# Side-chain replacements in an antibody Fv directed at an excisionase-family protein

Target sequence: MKRRTLTAQDEPPHPPIQLQPLLIDVDTVAVVLSMGRTKVYELIAREELPVLRFGKAVRVYLPELQAWIVRRIQSERDLIA

Starting Fv: VH: QVQLQESGPGLVKPSETLSVTCTVSGGSVSSSFVLNGWIRQPPGKGLEWIGSIFNGVSTNYNPSLKSRVTISVDTSKNQFSLKLSSVTAADTAVYYCARMELIYDEEEGILTFAGFAHWGQGTLVTVSS VL: DIQMTQSPSTLSASVGDSVTITCRASQSVDSKLAWYQQKPGKAPKLLIYKASTLQSGVPSRFSGSGSGTEFTLTISSLQPDDFATYYCQQYLGPLYTFGQGTKLEIK

In silico complex, binder last:
């Protein structure tokens, strides 16, 4: 279970909203992963990237994206080892 | 209250590496909600995006410059830097650092980028013999 | 690569006029479009993001509209301070592109 933690170095953006969902869209995922949008959509289509769907909208939970990145790094190490 | 300031040598010889540094104050260079970028403007010409770094680690570069560009971060000095190799006179420009933040979009219910809201004042780098 | 084309390249107008500047993207950028104002010797200033959302501190005589591939910046009741060069910029990501600029000149 993750605890809610805010640190001075990594504070959320400052609008009046106290709780912000950490959801991002595919365009922002492309920036985070340093990938083209086409590659991100390929990962989604192959169900390799975990997403949330709200009707037509596709959203990614930023902490889950980080966890996905970690799992992918570990998988690469296991194949090499 | 985030402020950005460019610093660099002003003059670079052809074929050498151009290097410019941006010092960030009032915010972290490596925030998880921040994209820091480099934009240049040749004298009398338009703006050209060079590249960006998100969260201090994820880089993306303009494809026309990608083979010559490196953006890096020094978290201890709260700085990010641009290196552009093998320069020619065509690389003479004012170099701007700029910052784009993720903000909450109530309509879409997401964190999303909101354009480059913070800019340094720019530094001219001239490529000349 | 997404190309951004502005029109007109130069626009002459008088104080009190309303003007419209157009920006066209070579492919859809959804609403990930920003407008900037730049005066000589100064850094660009963000006016509008998400095609139509006014940046804090920007006068309400500036407005933006559009989505997909066609966008407009409208400046109503021009003031002397509004004579500058205007740029659109797509930020769909991960790569970004500016339009070539529109110079707004006083007549």
């Amino acid at each position: 279970m993750k605890r809610r933690t805010l640190t001075a170095q990594d504070e959320p953006p400052h609008p009046p909203i106290q709780l912000q969902p950490l959801l991002i869209d595919v365009d922002t995922v492309a920036v985070v992963l340093s990938m083209g949008r086409t590659k991100v959509y390929e990962l989604i289509a192959r169900e390799e990237l975990p997403v949330l769907r709200f009707g037509k909208a596709v959203r990614v939970y930023l902490p889950e994206l980080q966890a996905w990145i970690v799992r992918r790094i570990q998988s690469e190490r296991d194949l090499i080892a | 209250q985030v402020q950005l300031q460019e610093s660099g040598p002003g003059l670079v010889k052809p074929s050498e590496t151009l290097s410019v540094t941006c010092t960030v104050s009032g915010g972290s260079v490596s925030s998880s909600f921040v994209l820091n970028g480099w934009i240049r403007q040749p004298p009398g010409k338009g703006l050209e995006w060079i590249g960006s770094i998100f969260n201090g680690v994820s880089t993306n570069y303009n494809p026309s410059l990608k083979s010559r560009v490196t953006i890096s971060v020094d978290t201890s000095k709260n700085q990010f830097s641009l290196k552009l190799s093998s320069v020619t006179a065509a690389d003479t420009a004012v170099y701007y650092c700029a910052r784009m933040e993720l903000i909450y979009d109530e309509e879409e219910g997401i964190l999303t980028f909101a354009g480059f809201a913070h800019w340094g004042q720019g530094t001219l780098v001239t490529v000349s013999s | 690569d997404i190309q951004m084309t502005q029109s007109p390249s130069t626009l002459s107008a008088s104080v009190g006029d309303s003007v419209t500047i157009t920006c066209r993207a070579s492919q859809s950028v959804d609403s990930k479009l920003a407008w900037y104002q730049q005066k000589p010797g100064k850094a660009p200033k963000l006016l509008i993001y998400k095609a139509s959302t006014l940046q804090s501190g920007v006068p309400s005589r500036f407005s933006g509209s559009g989505s997909g591939t066609e966008f407009t910046l409208t400046i109503s009741s021009l003031q002397p301070d509004d004579f500058a060069t205007y740029y659109c910029q797509q930020y769909l990501g991960p790569l970004y592109t500016f339009g070539q600029g529109t110079k707004l000149e006083i007549k």

The target was an excisionase-family DNA binding domain protein from Ktedonobacter racemifer DSM 44963. The site comprised a loop (Gln20 to Asp25), a helix bearing Asp27, Val31 and Val32, the following stretch to Arg37, and Arg59 on a strand. All structures and outcomes here rest on computed predictions, not measurements.

Binder residues are prefixed HC (heavy chain) or LC (light chain) and numbered sequentially along each chain; unprefixed residues belong to the target. Each variant was compared with the parent sequence, the best design at that point.

## HC S58L

The predicted effect of HC S58L on binding was a large reduction. HC Ser58, in CDR-H2, had hydrogen-bonded to the Val32 backbone, which a leucine side chain cannot do. The variant could not be placed reliably on the target, so that explanation remained an inference.

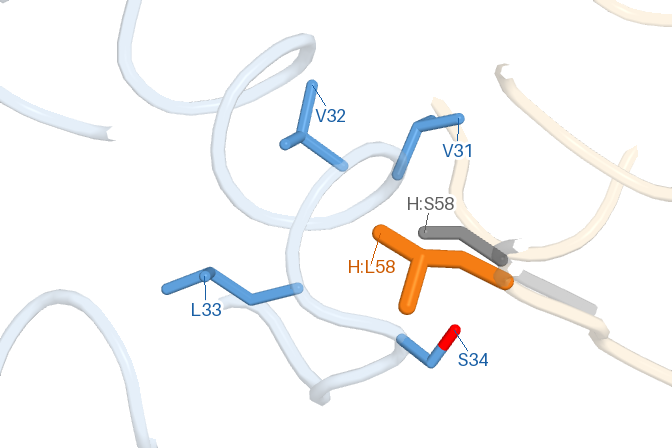
HC S58L overlaid on the parent pose, with the old side chain gray, the new one orange and target Val31 to Ser34 blue. In every panel, a dashed line is a polar contact in that particular model; only those that persist from model to model count as bonds in the text.

## HC F113D

In the presence of HC F113D, modelled binding appeared greatly diminished. HC Phe113, in CDR-H3, had rested against Val31, and no dependable pose emerged with aspartate. Putting a charge against this nonpolar part of the helix was probably costly.

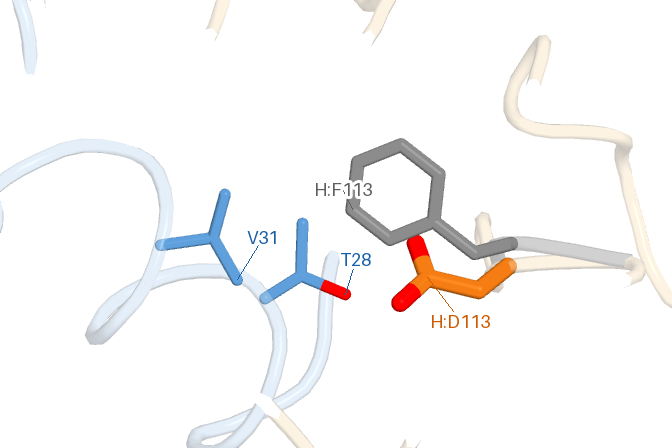
HC F113D overlaid on the parent pose, beside target Thr28 and Val31.

## HC F33N

The HC F33N variant's predicted affinity was seemingly about that of the parent sequence, which was retained. HC Phe33, in CDR-H1, had lain against Pro12, Pro13 and Leu22. Asparagine found no lasting partner, while HC Ser58 gained packing on Val32. The ring's contacts appeared dispensable.

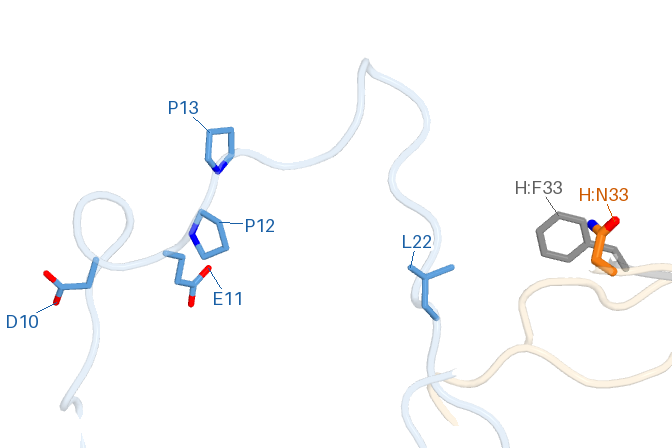
HC F33N with target Pro12, Pro13 and Leu22.

## HC F54Y

The HC F54Y mutant was expected to bind more avidly than the parent sequence, and replaced it. Phenylalanine at this CDR-H2 position had contacted Val31 and Val32, whereas tyrosine contacted only Val32. A hydroxyl may suit a partly exposed ring, but the contacts did not explain the gain.

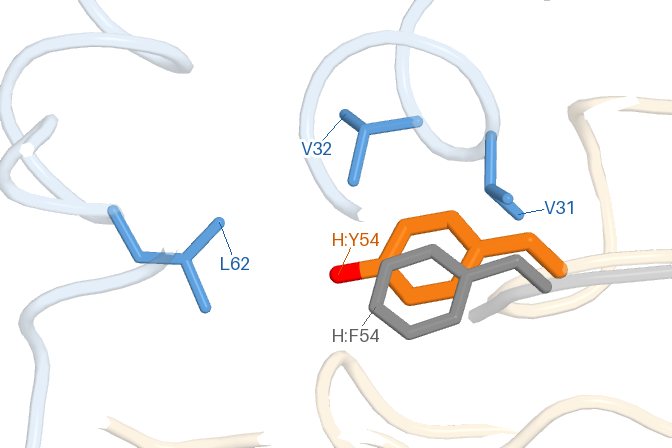
HC F54Y with target Val31, Val32 and Leu62.

## HC F33L + HC S58D

Judged against the parent sequence, the computed effect of HC F33L + HC S58D was a large loss of binding. HC Phe33 had touched Leu6 and Leu22, and HC Ser58 had bonded to the Val32 backbone; the variant's placement was uncertain. Aspartate normally cannot donate a hydrogen bond as serine does, a plausible cause, although neither replacement was tested alone.

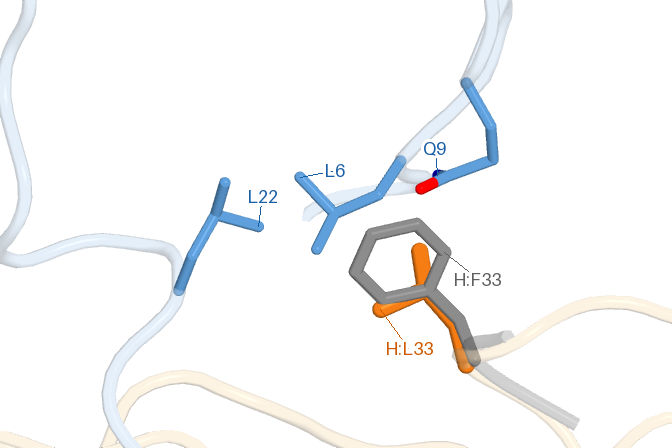
HC F33L overlaid on the parent pose, near target Leu6, Gln9 and Leu22.

## HC Y54M + HC S58V

With HC Y54M + HC S58V present, predicted binding appeared sharply diminished. HC Met54 lay against Val31 and Val32, but HC Val58 lost the bond to Val32 and only grazed Ser34. The pose shifted, HC Thr59 lost its backbone hydrogen bond to Ser34, and HC Phe33 moved from Leu22 to Val32 and Leu62. Loss of the serine was again the likely cause, though methionine may have contributed.

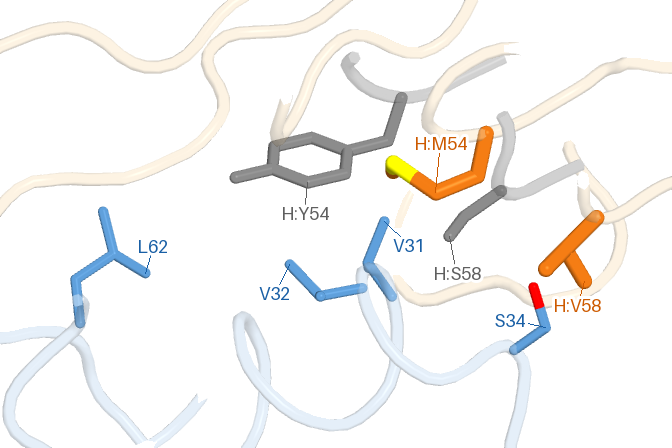
HC Y54M + HC S58V with target Val31, Val32, Ser34 and Leu62.

## HC L111Y

The HC L111Y variant's computed affinity was higher, and it became the parent sequence. HC Leu111, in CDR-H3, had contacted Leu6, Pro21 and Leu22. Tyrosine lay against Gln20 and Leu22 and preserved the main-chain hydrogen bond with Leu23, while HC Tyr104 gained packing and a hydrogen bond with Gln20. The broad ring may have seated CDR-H3 better along this target loop.

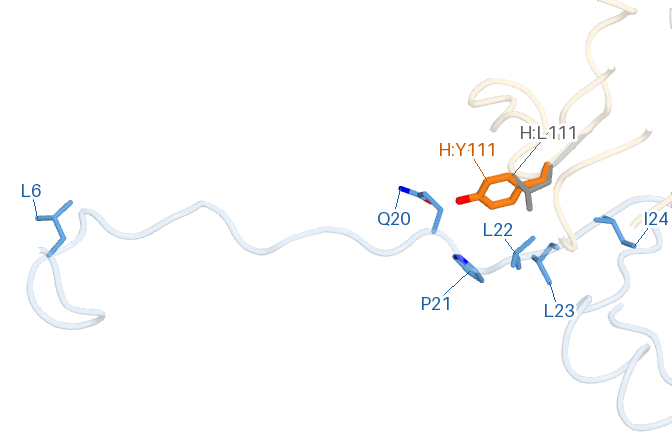
HC L111Y with target Leu6 and Gln20 to Ile24.

## HC L35N

The HC L35N mutant was expected to bind much as the parent sequence did, and was not kept. Both side chains at this CDR-H1 position merely brushed Val31, which may explain why polarity mattered little. Added packing of HC Tyr54 on Val31 and HC Tyr111 on Pro21 brought no evident benefit.

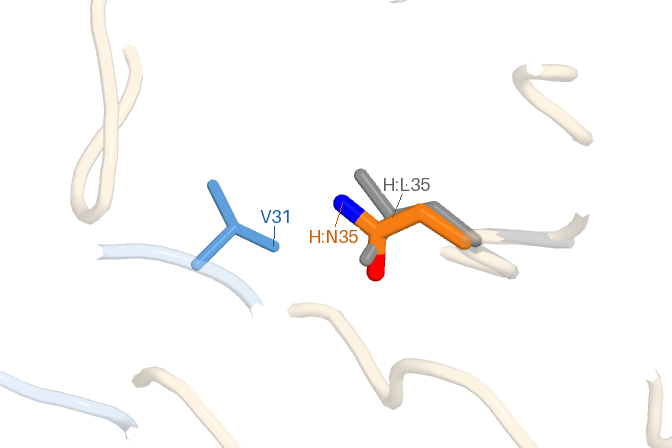
HC L35N near target Val31, with the parent overlaid on the new pose.

## HC F33R

The predicted effect of HC F33R on binding was essentially neutral, leaving the parent sequence unchanged. Arginine leaned on Leu22 as phenylalanine had, presumably through its aliphatic stem, and HC Tyr111 gained contact with Pro21. Like the earlier asparagine, it suggested that no ring was needed here.

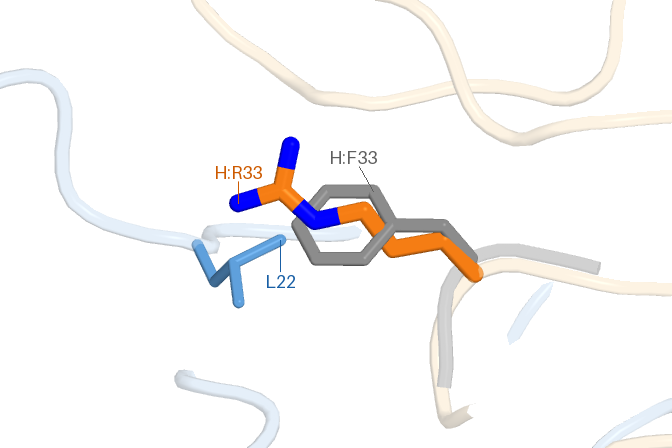
HC F33R beside target Leu22.

## HC L35N + HC I110L

In the presence of HC L35N + HC I110L, modelled binding appeared unaffected, and neither replacement was adopted. HC Asn35 again only skimmed Val31. HC Leu110, in CDR-H3, reproduced the isoleucine's contacts with Leu23, Ile24, Asp25 and Arg59, consistent with their similar size and hydrophobicity.

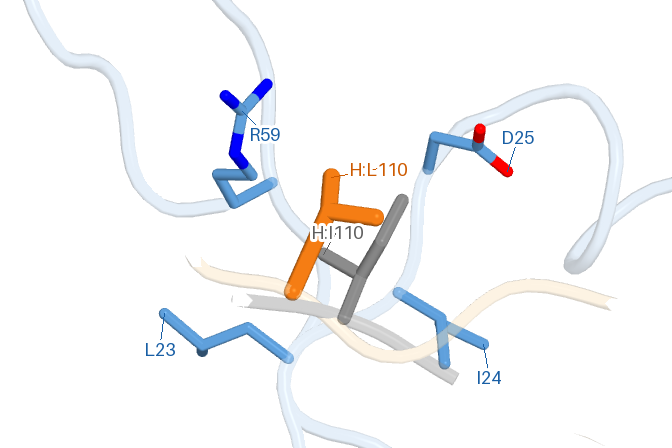
HC I110L with target Leu23, Ile24, Asp25 and Arg59.

## LC L92K

Seemingly, the LC L92K variant's predicted affinity matched that of the parent sequence, which stayed in place. Lysine at this CDR-L3 position kept the leucine's packing on Asp27 and Arg37 and added a salt bridge to Asp27, but repulsion from nearby Arg37 may have offset it. LC Gly93 gained a backbone hydrogen bond to Arg37, while LC Pro94 lost contact with Gly36.

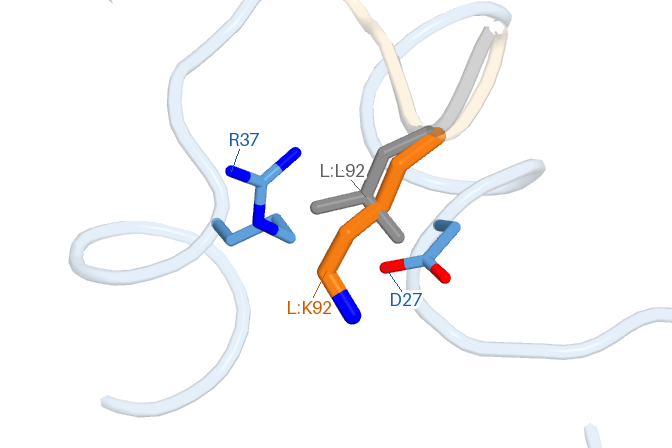
LC L92K near target Asp27 and Arg37, with the parent overlaid on the new pose.

## HC I103E + LC L92Y

The HC I103E + LC L92Y mutant was predicted to bind more avidly than the parent sequence, and both replacements were carried forward. HC position 103 had no persistent target contact before or after. LC Tyr92 kept the packing on Asp27 and Arg37 and added a backbone hydrogen bond to Arg37.

Around Asp27, LC Gly93 gained a backbone hydrogen bond, LC Lys32 gained packing, and the like charge of LC Asp30 was no longer close. These changes suggested a better light-chain fit, but neither replacement could be credited separately.

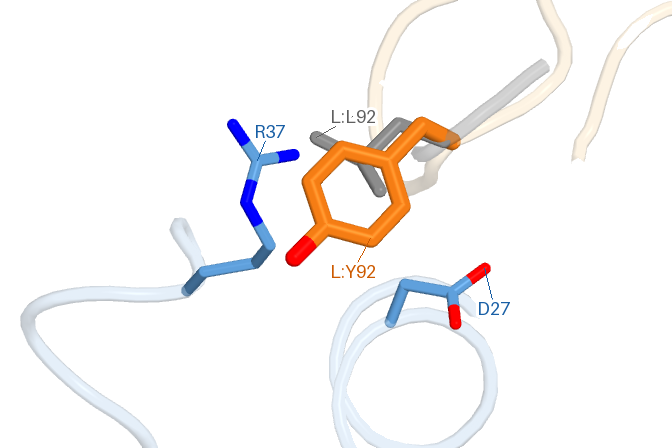
LC L92Y with target Asp27 and Arg37.

## HC Y111K

The computed effect of HC Y111K on binding was a large reduction. Lysine retained the main-chain bond with Leu23 and contact with Pro21, but lost Gln20 and Leu22. The light-chain gains around Asp27 were also reversed. A flexible, charged side chain apparently could not stand in for the ring on this largely nonpolar loop.

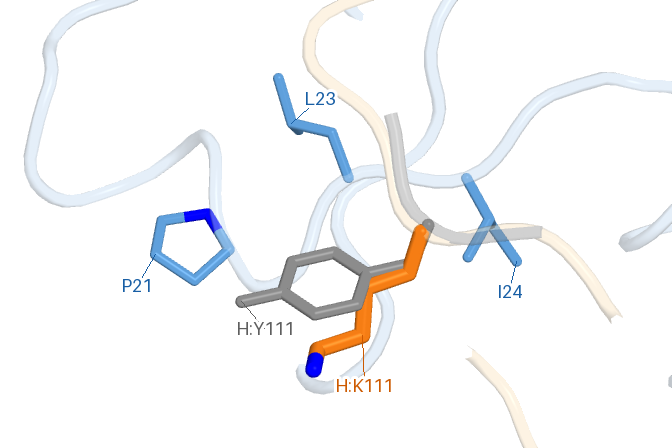
HC Y111K near target Pro21, Leu23 and Ile24, with the parent overlaid on the new pose.

## HC E108D

With HC E108D present, predicted binding appeared little changed, and the glutamate was retained. The shorter aspartate in CDR-H3 made a backbone hydrogen bond to Arg59 in place of a salt bridge, and HC Asn60 lost its packing on Ser34. The salt bridge thus seemed replaceable.

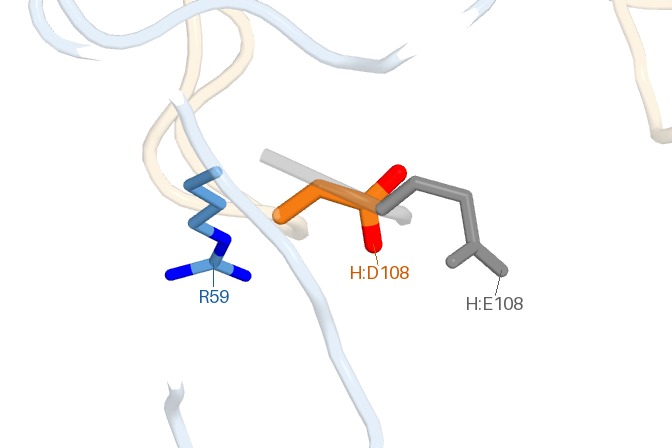
HC E108D beside target Arg59.

## LC G93H

The LC G93H variant's modelled affinity was far lower than that of the parent sequence. LC Gly93 had made backbone hydrogen bonds to Asp27 and Arg37, whereas histidine held no stable contact. LC Pro94 lost Gly36, HC Asn60 lost its bond to the Val31 backbone, and LC Asp30 again approached Asp27. Adding a side chain probably disturbed a loop conformation that glycine allowed.

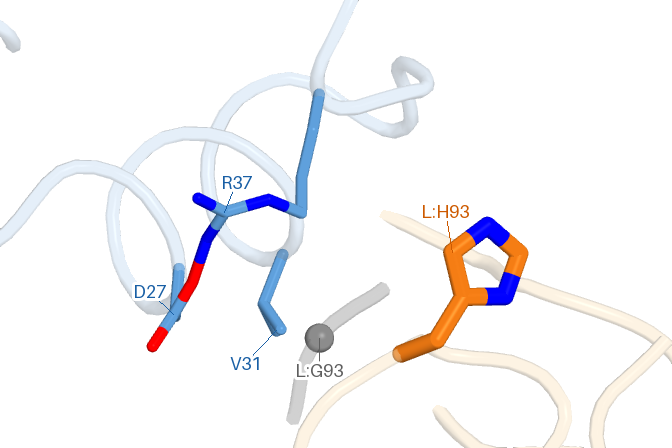
LC G93H with target Asp27, Val31 and Arg37.

## HC Y111F

The HC Y111F mutant was expected to bind about as avidly as the parent sequence, and was not adopted. Phenylalanine preserved the packing on Gln20, Pro21 and Leu22 and the main-chain bond with Leu23. This implied that the ring, more than the hydroxyl, accounted for tyrosine's advantage over leucine and lysine.

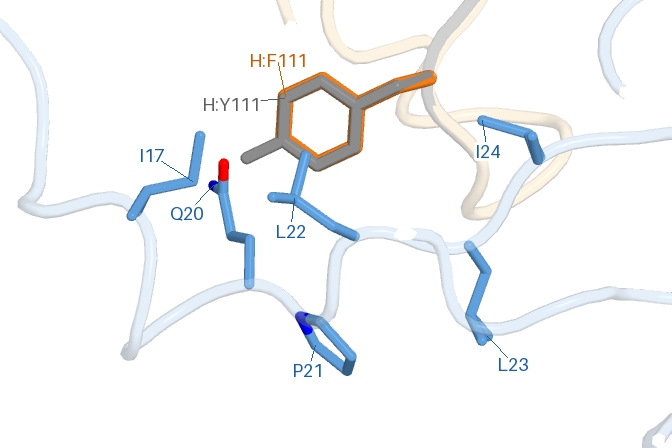
HC Y111F with target Ile17 and Gln20 to Ile24.

## HC L102F + LC G93E

The predicted effect of HC L102F + LC G93E on binding was a steep reduction. HC Leu102 had scarcely reached Thr28 and Leu62, whereas phenylalanine settled against Ile24 and Thr28. LC Glu93 touched Arg37 but lost both of the glycine's backbone hydrogen bonds. As with histidine there, LC Asp30 approached Asp27 and HC Asn60 lost its bond to Val31. The resemblance implicated loss of the glycine, without excluding a cost from HC Phe102.

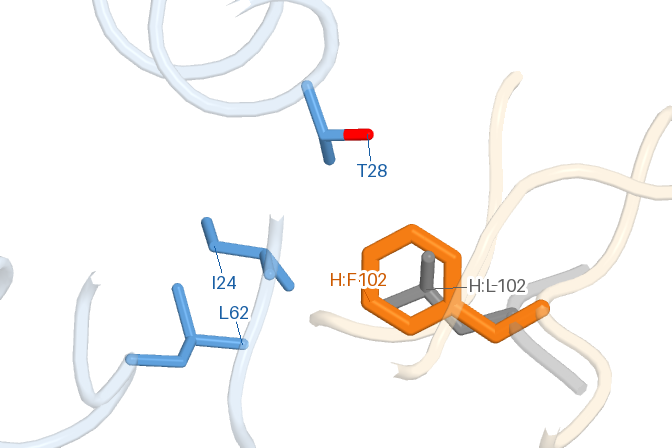
HC L102F with target Ile24, Thr28 and Leu62.

## HC F54Y + HC I103E + HC L111Y + LC L92Y

The best design overall carried these four replacements. It was predicted to bind far better than the starting Fv, and its interface was modelled with confidence.

Final Fv: VH: QVQLQESGPGLVKPSETLSVTCTVSGGSVSSSFVLNGWIRQPPGKGLEWIGSIYNGVSTNYNPSLKSRVTISVDTSKNQFSLKLSSVTAADTAVYYCARMELEYDEEEGIYTFAGFAHWGQGTLVTVSS VL: DIQMTQSPSTLSASVGDSVTITCRASQSVDSKLAWYQQKPGKAPKLLIYKASTLQSGVPSRFSGSGSGTEFTLTISSLQPDDFATYYCQQYYGPLYTFGQGTKLEIK

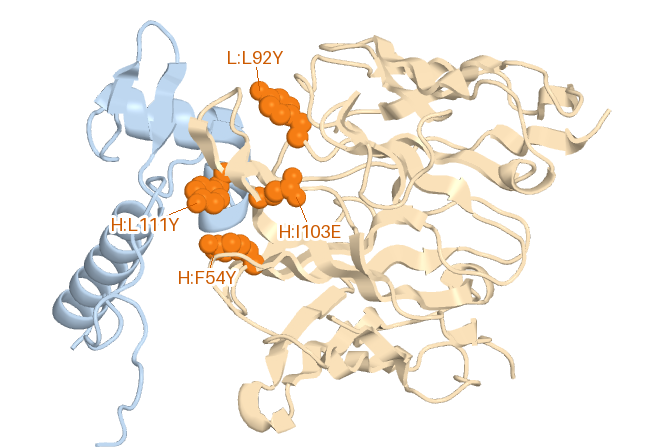
The final complex, with the target pale blue, the binder pale orange and the replaced side chains as orange spheres.

Along the target loop from Gln20 to Asp25, the predictions favored an aromatic ring at HC 111, with its main chain bonded to Leu23, and accepted isoleucine or leucine at HC 110. Against the helix, they favored tyrosine at HC 54, the small hydrogen-bond donor serine at HC 58, and nonpolar phenylalanine at HC 113, which finally rested on Thr28. At Asp27 and Arg37, they favored glycine at LC 93 beside tyrosine at LC 92, the latter tested only together with HC Glu103. LC Lys32, never varied, supplied salt bridges to Asp25 and Asp27.

HC positions 33, 35 and 108 tolerated the single replacements tried, and a positive charge at LC 92 offered no net gain. The predictions argued against replacing HC Ser58 or LC Gly93, and against exchanging the rings at HC 111 and HC 113 for charged side chains.